The starting design is an 82-residue minibinder modeled against a bacterial (S)-ureidoglycine aminohydrolase cupin domain-containing protein, of which the sequence below may represent a single domain.

Starting design: DEDTELAVKLLKIPGILTIEAEGKEINVFLRKRYKPKKKGSKKKRLTYKLILKNVETGTTKTFDADDFDAEVLTKIVEELLA

Target: MTIRPVLPNPIDSVARASLDTPDGWLEYPLGDDVISGNPETRMKLLRTVGVKTPHKSVAFFTSHPATFHWRFDNDEAFVLLEGHIAITMDTGERIEMTAGDAVSIPAGHTGVCEVYAFSRKFTVVSGMSD

The binder's first strand pairs with the target's N-terminal segment, through backbone hydrogen bonds from Thr18 and Glu20 to target Val6 and Arg4. Side chains from this strand and both helices gather around target Met1, Ile3 and Pro5. Binder Ile13, Pro14 and Ile16 cover a patch that includes target Leu26, Tyr28, Leu45 and Val125, while the second strand runs past target Pro29, Asp32 and Asp33. All structures and effects on binding described here are computed, and none has been tested experimentally.

Step 1, p.Ile19Glu, likely makes the design a far looser binder. Ile19, on the first strand, rests against target Ile3, whereas the glutamate variant cannot be placed reliably on the target. A plausible reason is the cost of burying a carboxylate in a nonpolar contact. The starting design remains the working design, meaning the best so far and the basis for the next step.

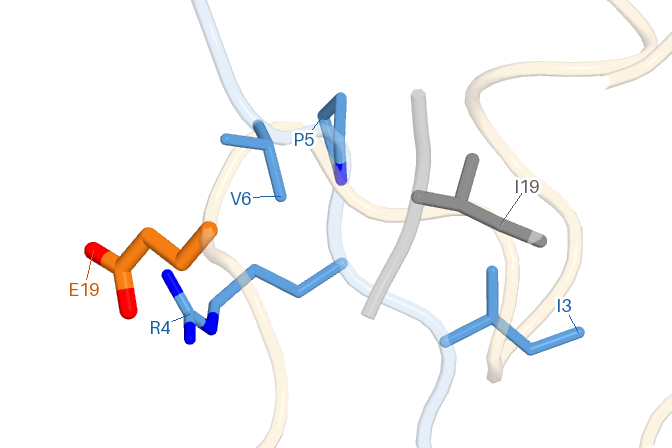
Close-up of p.Ile19Glu laid onto the earlier pose, with the old side chain in gray, the new one in orange and target Ile3, Arg4, Pro5 and Val6 in blue. The close-ups each come from a single predicted structure, whose polar contacts are dashed; the description keeps to bonds found in a majority of the models.

In step 2, p.Asp1Tyr, p.Ile16Phe and p.Tyr34Met render the modeled binder less sticky toward the target. Phe16 keeps the contact with target Leu26 but exchanges Tyr28 for Met43 and Leu45. Met34 only grazes target Arg71, against which the tyrosine lay, and Tyr1 has no stable partner. The first helix also loses contact with target His55 and Thr48, perhaps because the bulkier ring at position 16 shifts it. None of these substitutions is kept.

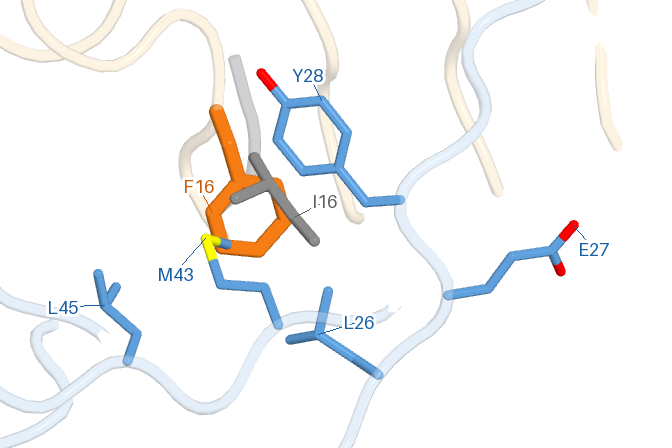
The p.Ile16Phe substitution with target Leu26, Tyr28, Met43 and Leu45.

For step 3, p.Asn27Phe, the prediction is that binding deteriorates sharply. Asn27, on the second strand, only brushes target Leu26, and the variant has no dependable binding geometry. The ring may be hard to accommodate, but so marginal a contact does not explain the size of the loss. Asparagine stays.

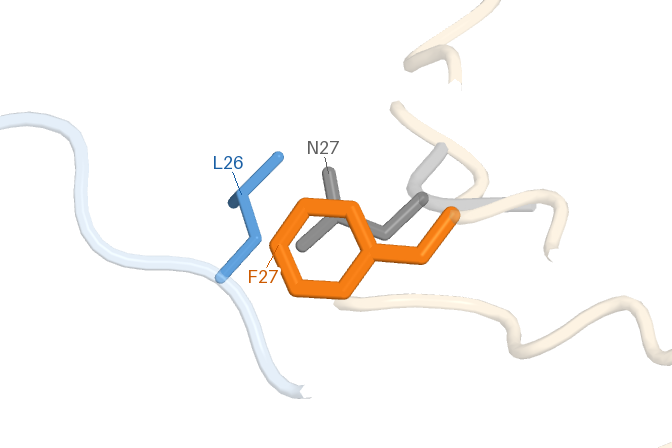
The p.Asn27Phe substitution beside target Leu26.

Step 4 compares p.Ile16Phe, p.Phe29Met and p.Arg33Ala with the working design, and the computed outcome is negative for binding. Phe16 adds target Met43 and Leu45 to its position's contacts, and Met29 touches target Tyr28 as well as Pro29. Ala33, however, gives up the salt bridge to target Asp32, and binder Leu10 leaves target Thr48. New salt bridges from binder Lys49 and Lys53 to target Asp32 and Glu27 evidently do not compensate. The set is discarded, illustrating that added contacts need not mean a better fit.

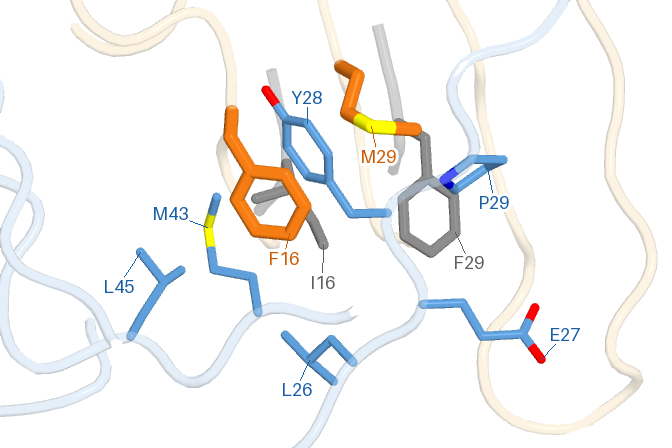
The p.Ile16Phe and p.Phe29Met substitutions with target Leu26, Tyr28, Pro29, Met43 and Leu45.

Step 5, combining p.Leu10Val, p.Glu20Ala and p.Ala21Pro, likely yields a looser binder than the working design. Val10 and Pro21 preserve the contacts with target Thr48 and Met1, respectively. Ala20 keeps the backbone hydrogen bond to target Arg4 but cannot form the salt bridge. That loss, or proline's constraint on the end of the strand, may outweigh new contacts with target Thr2. The working design is unchanged.

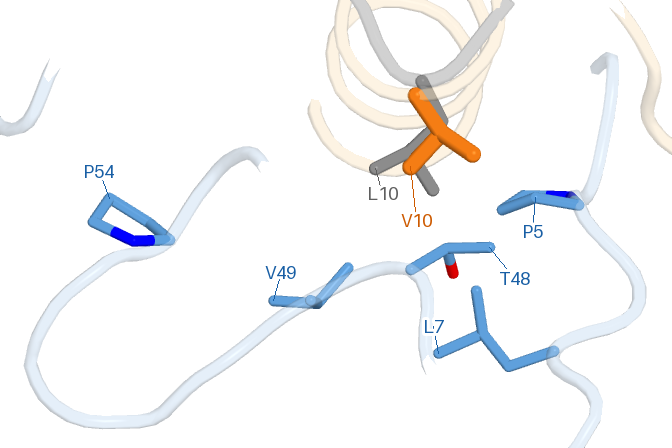
The p.Leu10Val substitution near target Pro5, Leu7, Thr48 and Val49.

In step 6, p.Phe29Thr, p.Arg31Met and p.Leu81Val are expected to leave the binder less sticky. The small, polar Thr29 scarcely reaches target Pro29, which the aromatic ring covered. Met31 still lies against target Leu30 but forfeits the salt bridge to Asp33, although binder Arg33 picks up that partner while coming close to the like charge of target Arg71. Position 81 remains peripheral to target Met1. Poorer complementarity along the second strand is a reasonable inference, and the set is dropped.

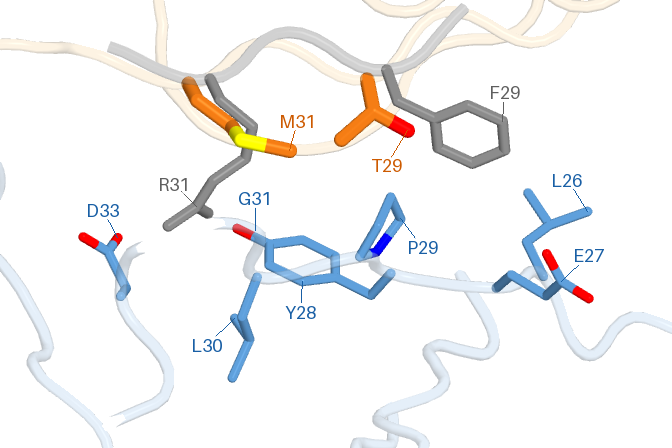
The p.Arg31Met and p.Phe29Thr substitutions along target Glu27, Pro29, Leu30 and Asp33.

The takeaway for step 7, p.Asp1Ser, p.Asp3Glu and p.Pro14Arg, is that predicted binding improves. Pro14, at the end of the first helix, touches target Leu45 and Ser57 and makes a backbone hydrogen bond to Tyr28. Arg14 instead lies against target Met43, Ser57 and Val125, hydrogen bonding to both the side chain and backbone of Ser57. Its long aliphatic stem and polar tip seem suited to this mixed surface. Ser1 and Glu3 retain their predecessors' contacts, and binder Thr4 gains a hydrogen bond to the backbone of target Ile3. The individual contributions are not separated, and all three substitutions enter the working design.

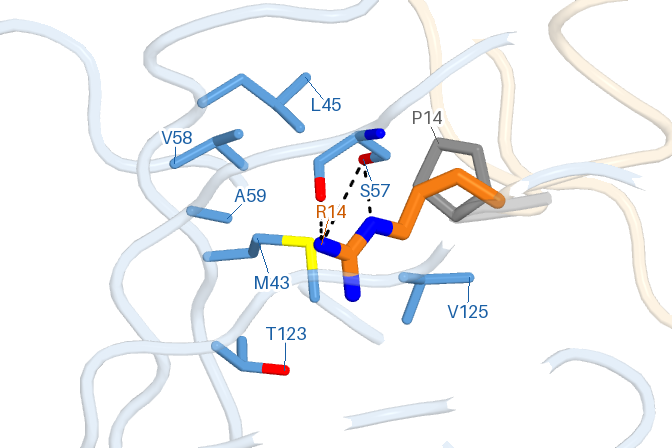
The p.Pro14Arg substitution with target Met43, Leu45, Ser57 and Val125.

For step 8, p.Ile16Phe, p.Arg31Gln and p.Thr74Glu, the computed comparison with the new working design is unfavorable for binding. Phe16 trades target Leu26 for Met43 and Leu45. Gln31 retains a hydrogen bond to the backbone of target Leu30 but, being neutral, loses the salt bridge to Asp33. Glu74 settles against target Ile3, while binder Thr4 loses its hydrogen bonding to that residue and Arg14 leaves target Met43. Competition between Phe16 and Arg14 for space may add to the cost of the lost charge. The set is not retained.

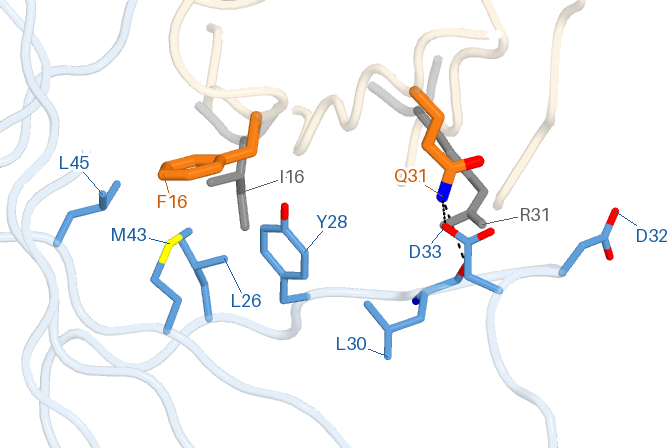
The p.Ile16Phe and p.Arg31Gln substitutions with target Leu26, Tyr28, Leu30, Asp33 and Met43.

Step 9 introduces p.Leu10Glu, p.Ile16Lys and p.Val77Ile, which likely make the binder much looser. In the working design, Leu10 touches target Thr48 and Val49, Ile16 touches target Leu26 and Tyr28, and Val77 touches target Met1 and Ile3. No trustworthy complex emerges for the variant, which is discarded. Placing charges at two largely nonpolar sites is a plausible cause, though a contribution from Ile77 cannot be excluded.

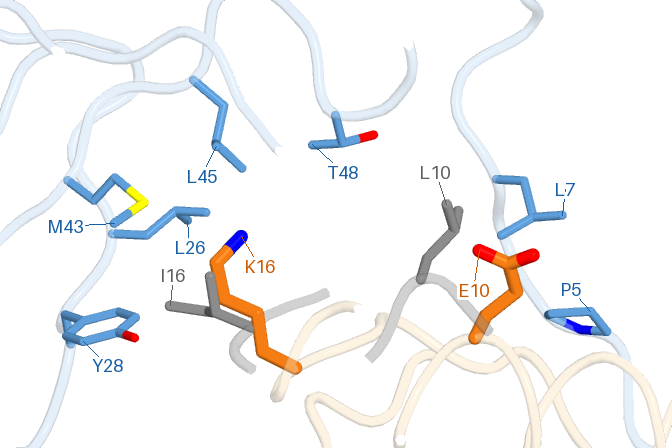
The p.Ile16Lys and p.Leu10Glu substitutions with target Pro5, Leu26, Tyr28 and Thr48.

In step 10, p.Ile19Arg, p.Arg31Gln and p.Val77Ile render the binder far less sticky in the model. The original residues engage target Met1, Ile3, Leu30 and Asp33, but the variant's placement is too uncertain to assign contacts. Together with step 1, this suggests that position 19, beside target Ile3, accepts neither sign of charge, although the accompanying substitutions may share responsibility. None is carried forward.

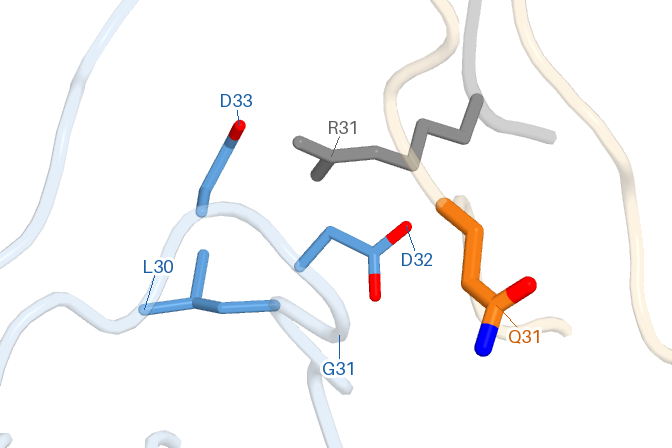
The p.Arg31Gln substitution laid onto the earlier pose, beside target Leu30, Gly31, Asp32 and Asp33.

With step 11, p.Thr60Ile, predicted binding deteriorates. Position 60 lies on the binder's fourth strand, and neither side chain makes a persistent contact with the target, so the interface offers no explanation. Threonine is retained.

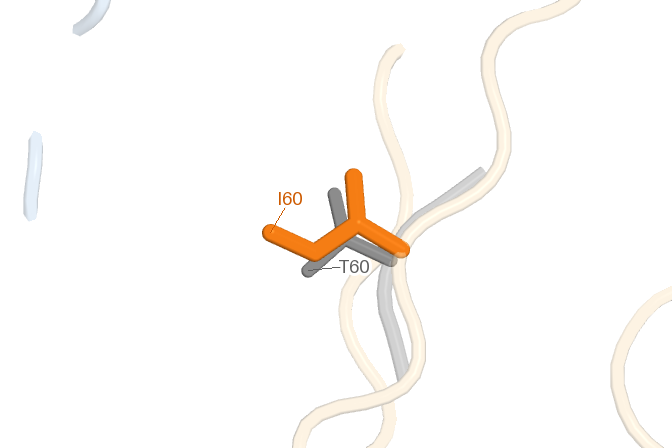
The p.Thr60Ile substitution, with no target residue near enough to be drawn.

Step 12 sets p.Ile19Val, p.Ala65Val and p.Thr74Glu against the working design, and the computed outcome is positive for binding. Val19 preserves the nonpolar contact with target Ile3 using a smaller side chain. Glu74, on the second helix, leans on the same residue, which threonine hardly reached, while Val65 makes no lasting target contact. Elsewhere, binder Glu3 meets target Thr2 and Arg14 gains a hydrogen bond to target Thr123. Repacking around target Ile3 may help, but Glu74 also appeared in the unfavorable step 8, and no single substitution can be credited. All three are adopted.

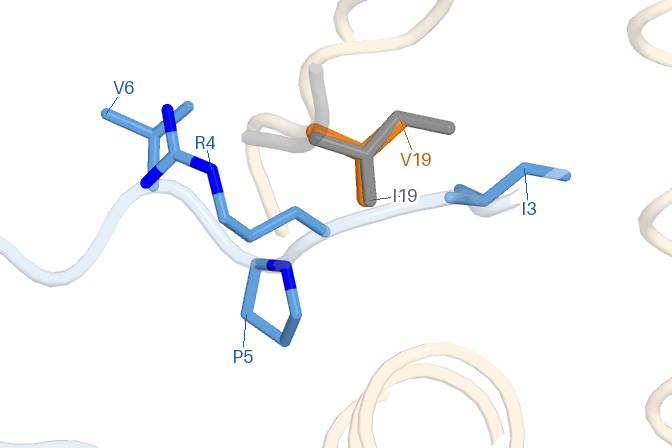
The p.Ile19Val substitution beside target Ile3, Arg4, Pro5 and Val6.

Step 13, p.Leu10Val alone, likely makes the binder neither tighter nor looser. Valine keeps the contact with target Thr48 but no longer reaches Pro5, while binder Leu6 gains target Val49. A smaller hydrophobic residue thus appears tolerable, hinting that the loss in step 5 came from the other substitutions, although the background differs. The working design keeps leucine.

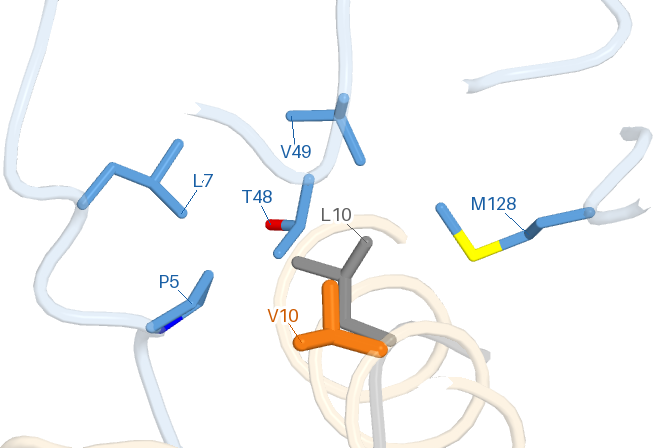
The p.Leu10Val substitution with target Pro5, Thr48, Val49 and Met128.

In step 14, p.Leu30Ala renders the modeled binder stickier toward the target. Neither leucine nor alanine at this second-strand position contacts the target consistently, and the differences appear on the first helix. Binder Lys9, Ile13 and Arg14 gain contacts with target Asp130, Val49 and Thr48, respectively, while Leu10 leaves target Thr48 and hydrogen bonds to target Asn74 and the Ser57 backbone disappear. The effect is presumably indirect, with the smaller side chain perhaps letting the helix settle differently. Ala30 joins the working design.

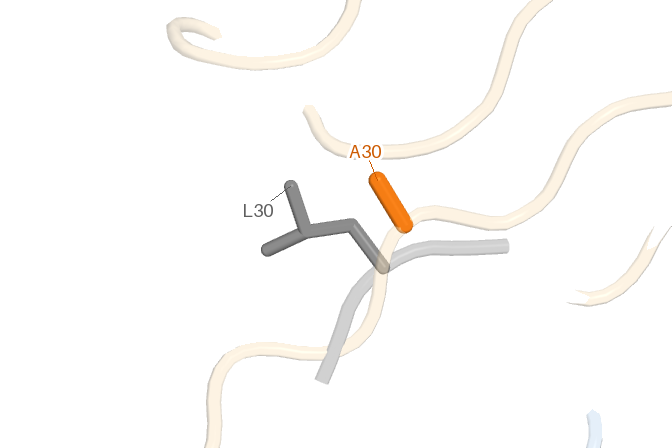
The binder's p.Leu30Ala substitution, with no target residue within drawing distance.

The result for step 15, p.Glu74Ala, is that predicted binding holds steady. Glu74 lies against target Met1 and Ile3, whereas alanine only skims them. The glutamate's charge and packing therefore seem dispensable, which argues against it being the main source of the gain in step 12. Glu74 stays in place.

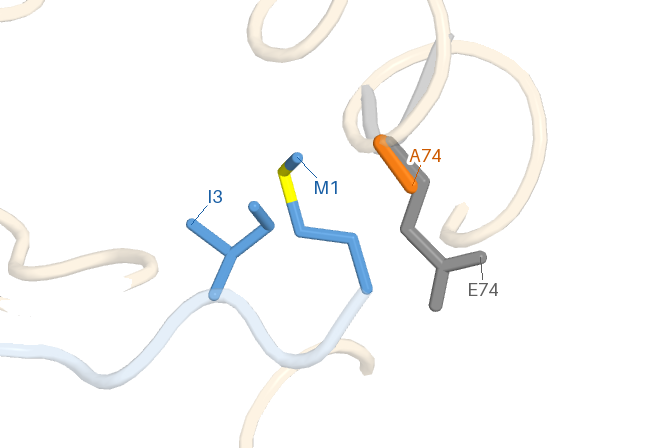
The p.Glu74Ala substitution beside target Met1 and Ile3.

Computed against the working design, step 16, with p.Leu10Arg, p.Phe29Leu and p.Lys32Leu, is strongly negative for binding. Beforehand, Leu10 sits against target Pro5 and Val49, Phe29 covers target Tyr28 and Pro29, and the Lys32 backbone hydrogen bonds to target Arg71. The variant finds no well-defined position and is rejected. A charge at position 10 again accompanies a large loss, as in step 9, but its effect is not isolated.

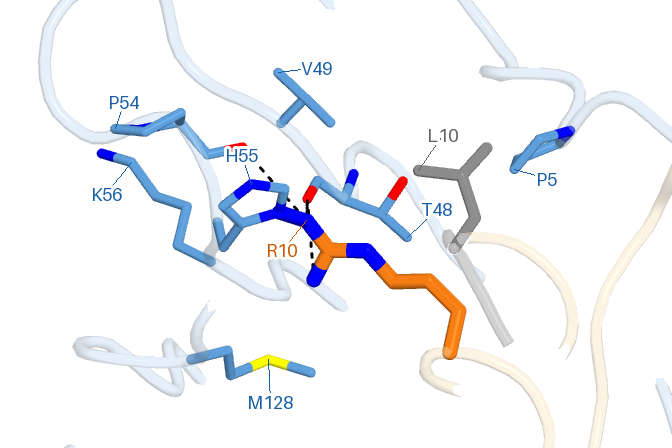
The p.Leu10Arg substitution among target Pro5, Thr48, Val49, His55 and Met128.

Step 17, p.Glu22Leu, likely gives a looser binder. Both side chains at this loop position touch target Met1, but with leucine the neighboring binder Ala21 loses its own contact with that residue. Added hydrophobicity may therefore disturb the local fit, even beside a methionine. Glutamate is kept.

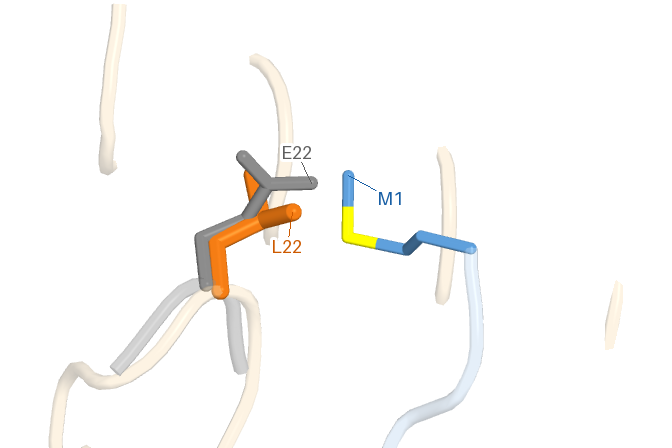
The p.Glu22Leu substitution next to target Met1.

In step 18, p.Ala21Tyr, p.Asn27Phe and p.Phe29Val are predicted to leave the binder far less sticky. Tyr21 still meets target Met1 and Ile3, Val29 still meets target Tyr28 and Pro29, and Phe27 now rests on target Leu26 and Glu27. However, binder Ile13, Arg14 and Ile16 lose target Val49, Met43 and Leu26, respectively. Phe27 may displace Ile16, which would fit its unfavorable effect alone in step 3. The set is not adopted.

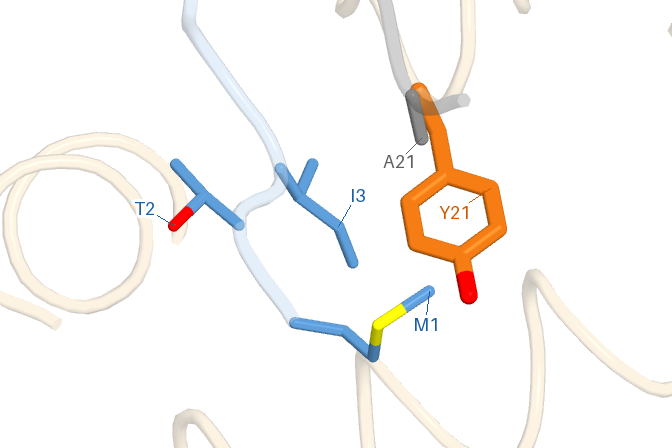
The p.Ala21Tyr substitution with target Met1, Thr2 and Ile3.

The best design overall is the one obtained in step 14, carrying p.Asp1Ser, p.Asp3Glu, p.Pro14Arg, p.Ile19Val, p.Leu30Ala, p.Ala65Val and p.Thr74Glu. Its interface is modeled with confidence, and its predicted binding is far better than that of the starting design.

Final design: SEETELAVKLLKIRGILTVEAEGKEINVFARKRYKPKKKGSKKKRLTYKLILKNVETGTTKTFDVDDFDAEVLEKIVEELLA

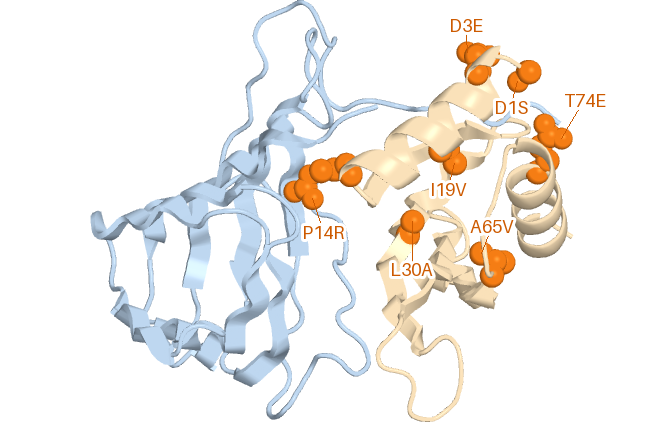
The whole final complex, with the target in pale blue, the binder in pale orange and side chains that differ from the start as orange spheres.

Against this target, the predictions favor a binder that pairs a strand with the N-terminal segment and surrounds its nonpolar side chains. Binder Thr18 and Glu20 supply the backbone pairing, with Glu20 also forming a salt bridge to target Arg4. Binder Leu6, Ala7, Leu17, Val19, Ala21, Leu73 and Val77 enclose target Met1, Ile3 and Pro5. Aliphatic residues suit positions 10, 16 and 19, with leucine or valine at the first, isoleucine at the second, and valine or isoleucine at the third. The favored designs also place Arg14 by target Ser57, aromatic Phe29 over target Tyr28 and Pro29, and positively charged Arg31 and Arg33 opposite target Asp33 and Asp32. Alanine is preferred to leucine at binder position 30, while position 74 accepts glutamate or alanine.

On the evidence of single substitutions, the predictions disfavor Glu19, Leu22, Phe27 and Ile60 in the binder. Less directly, from combined substitutions, they argue against a charge at position 10 or 16, arginine at 19, phenylalanine at 16, replacement of the ring at 29, and removal of the charges at 20, 31 and 33.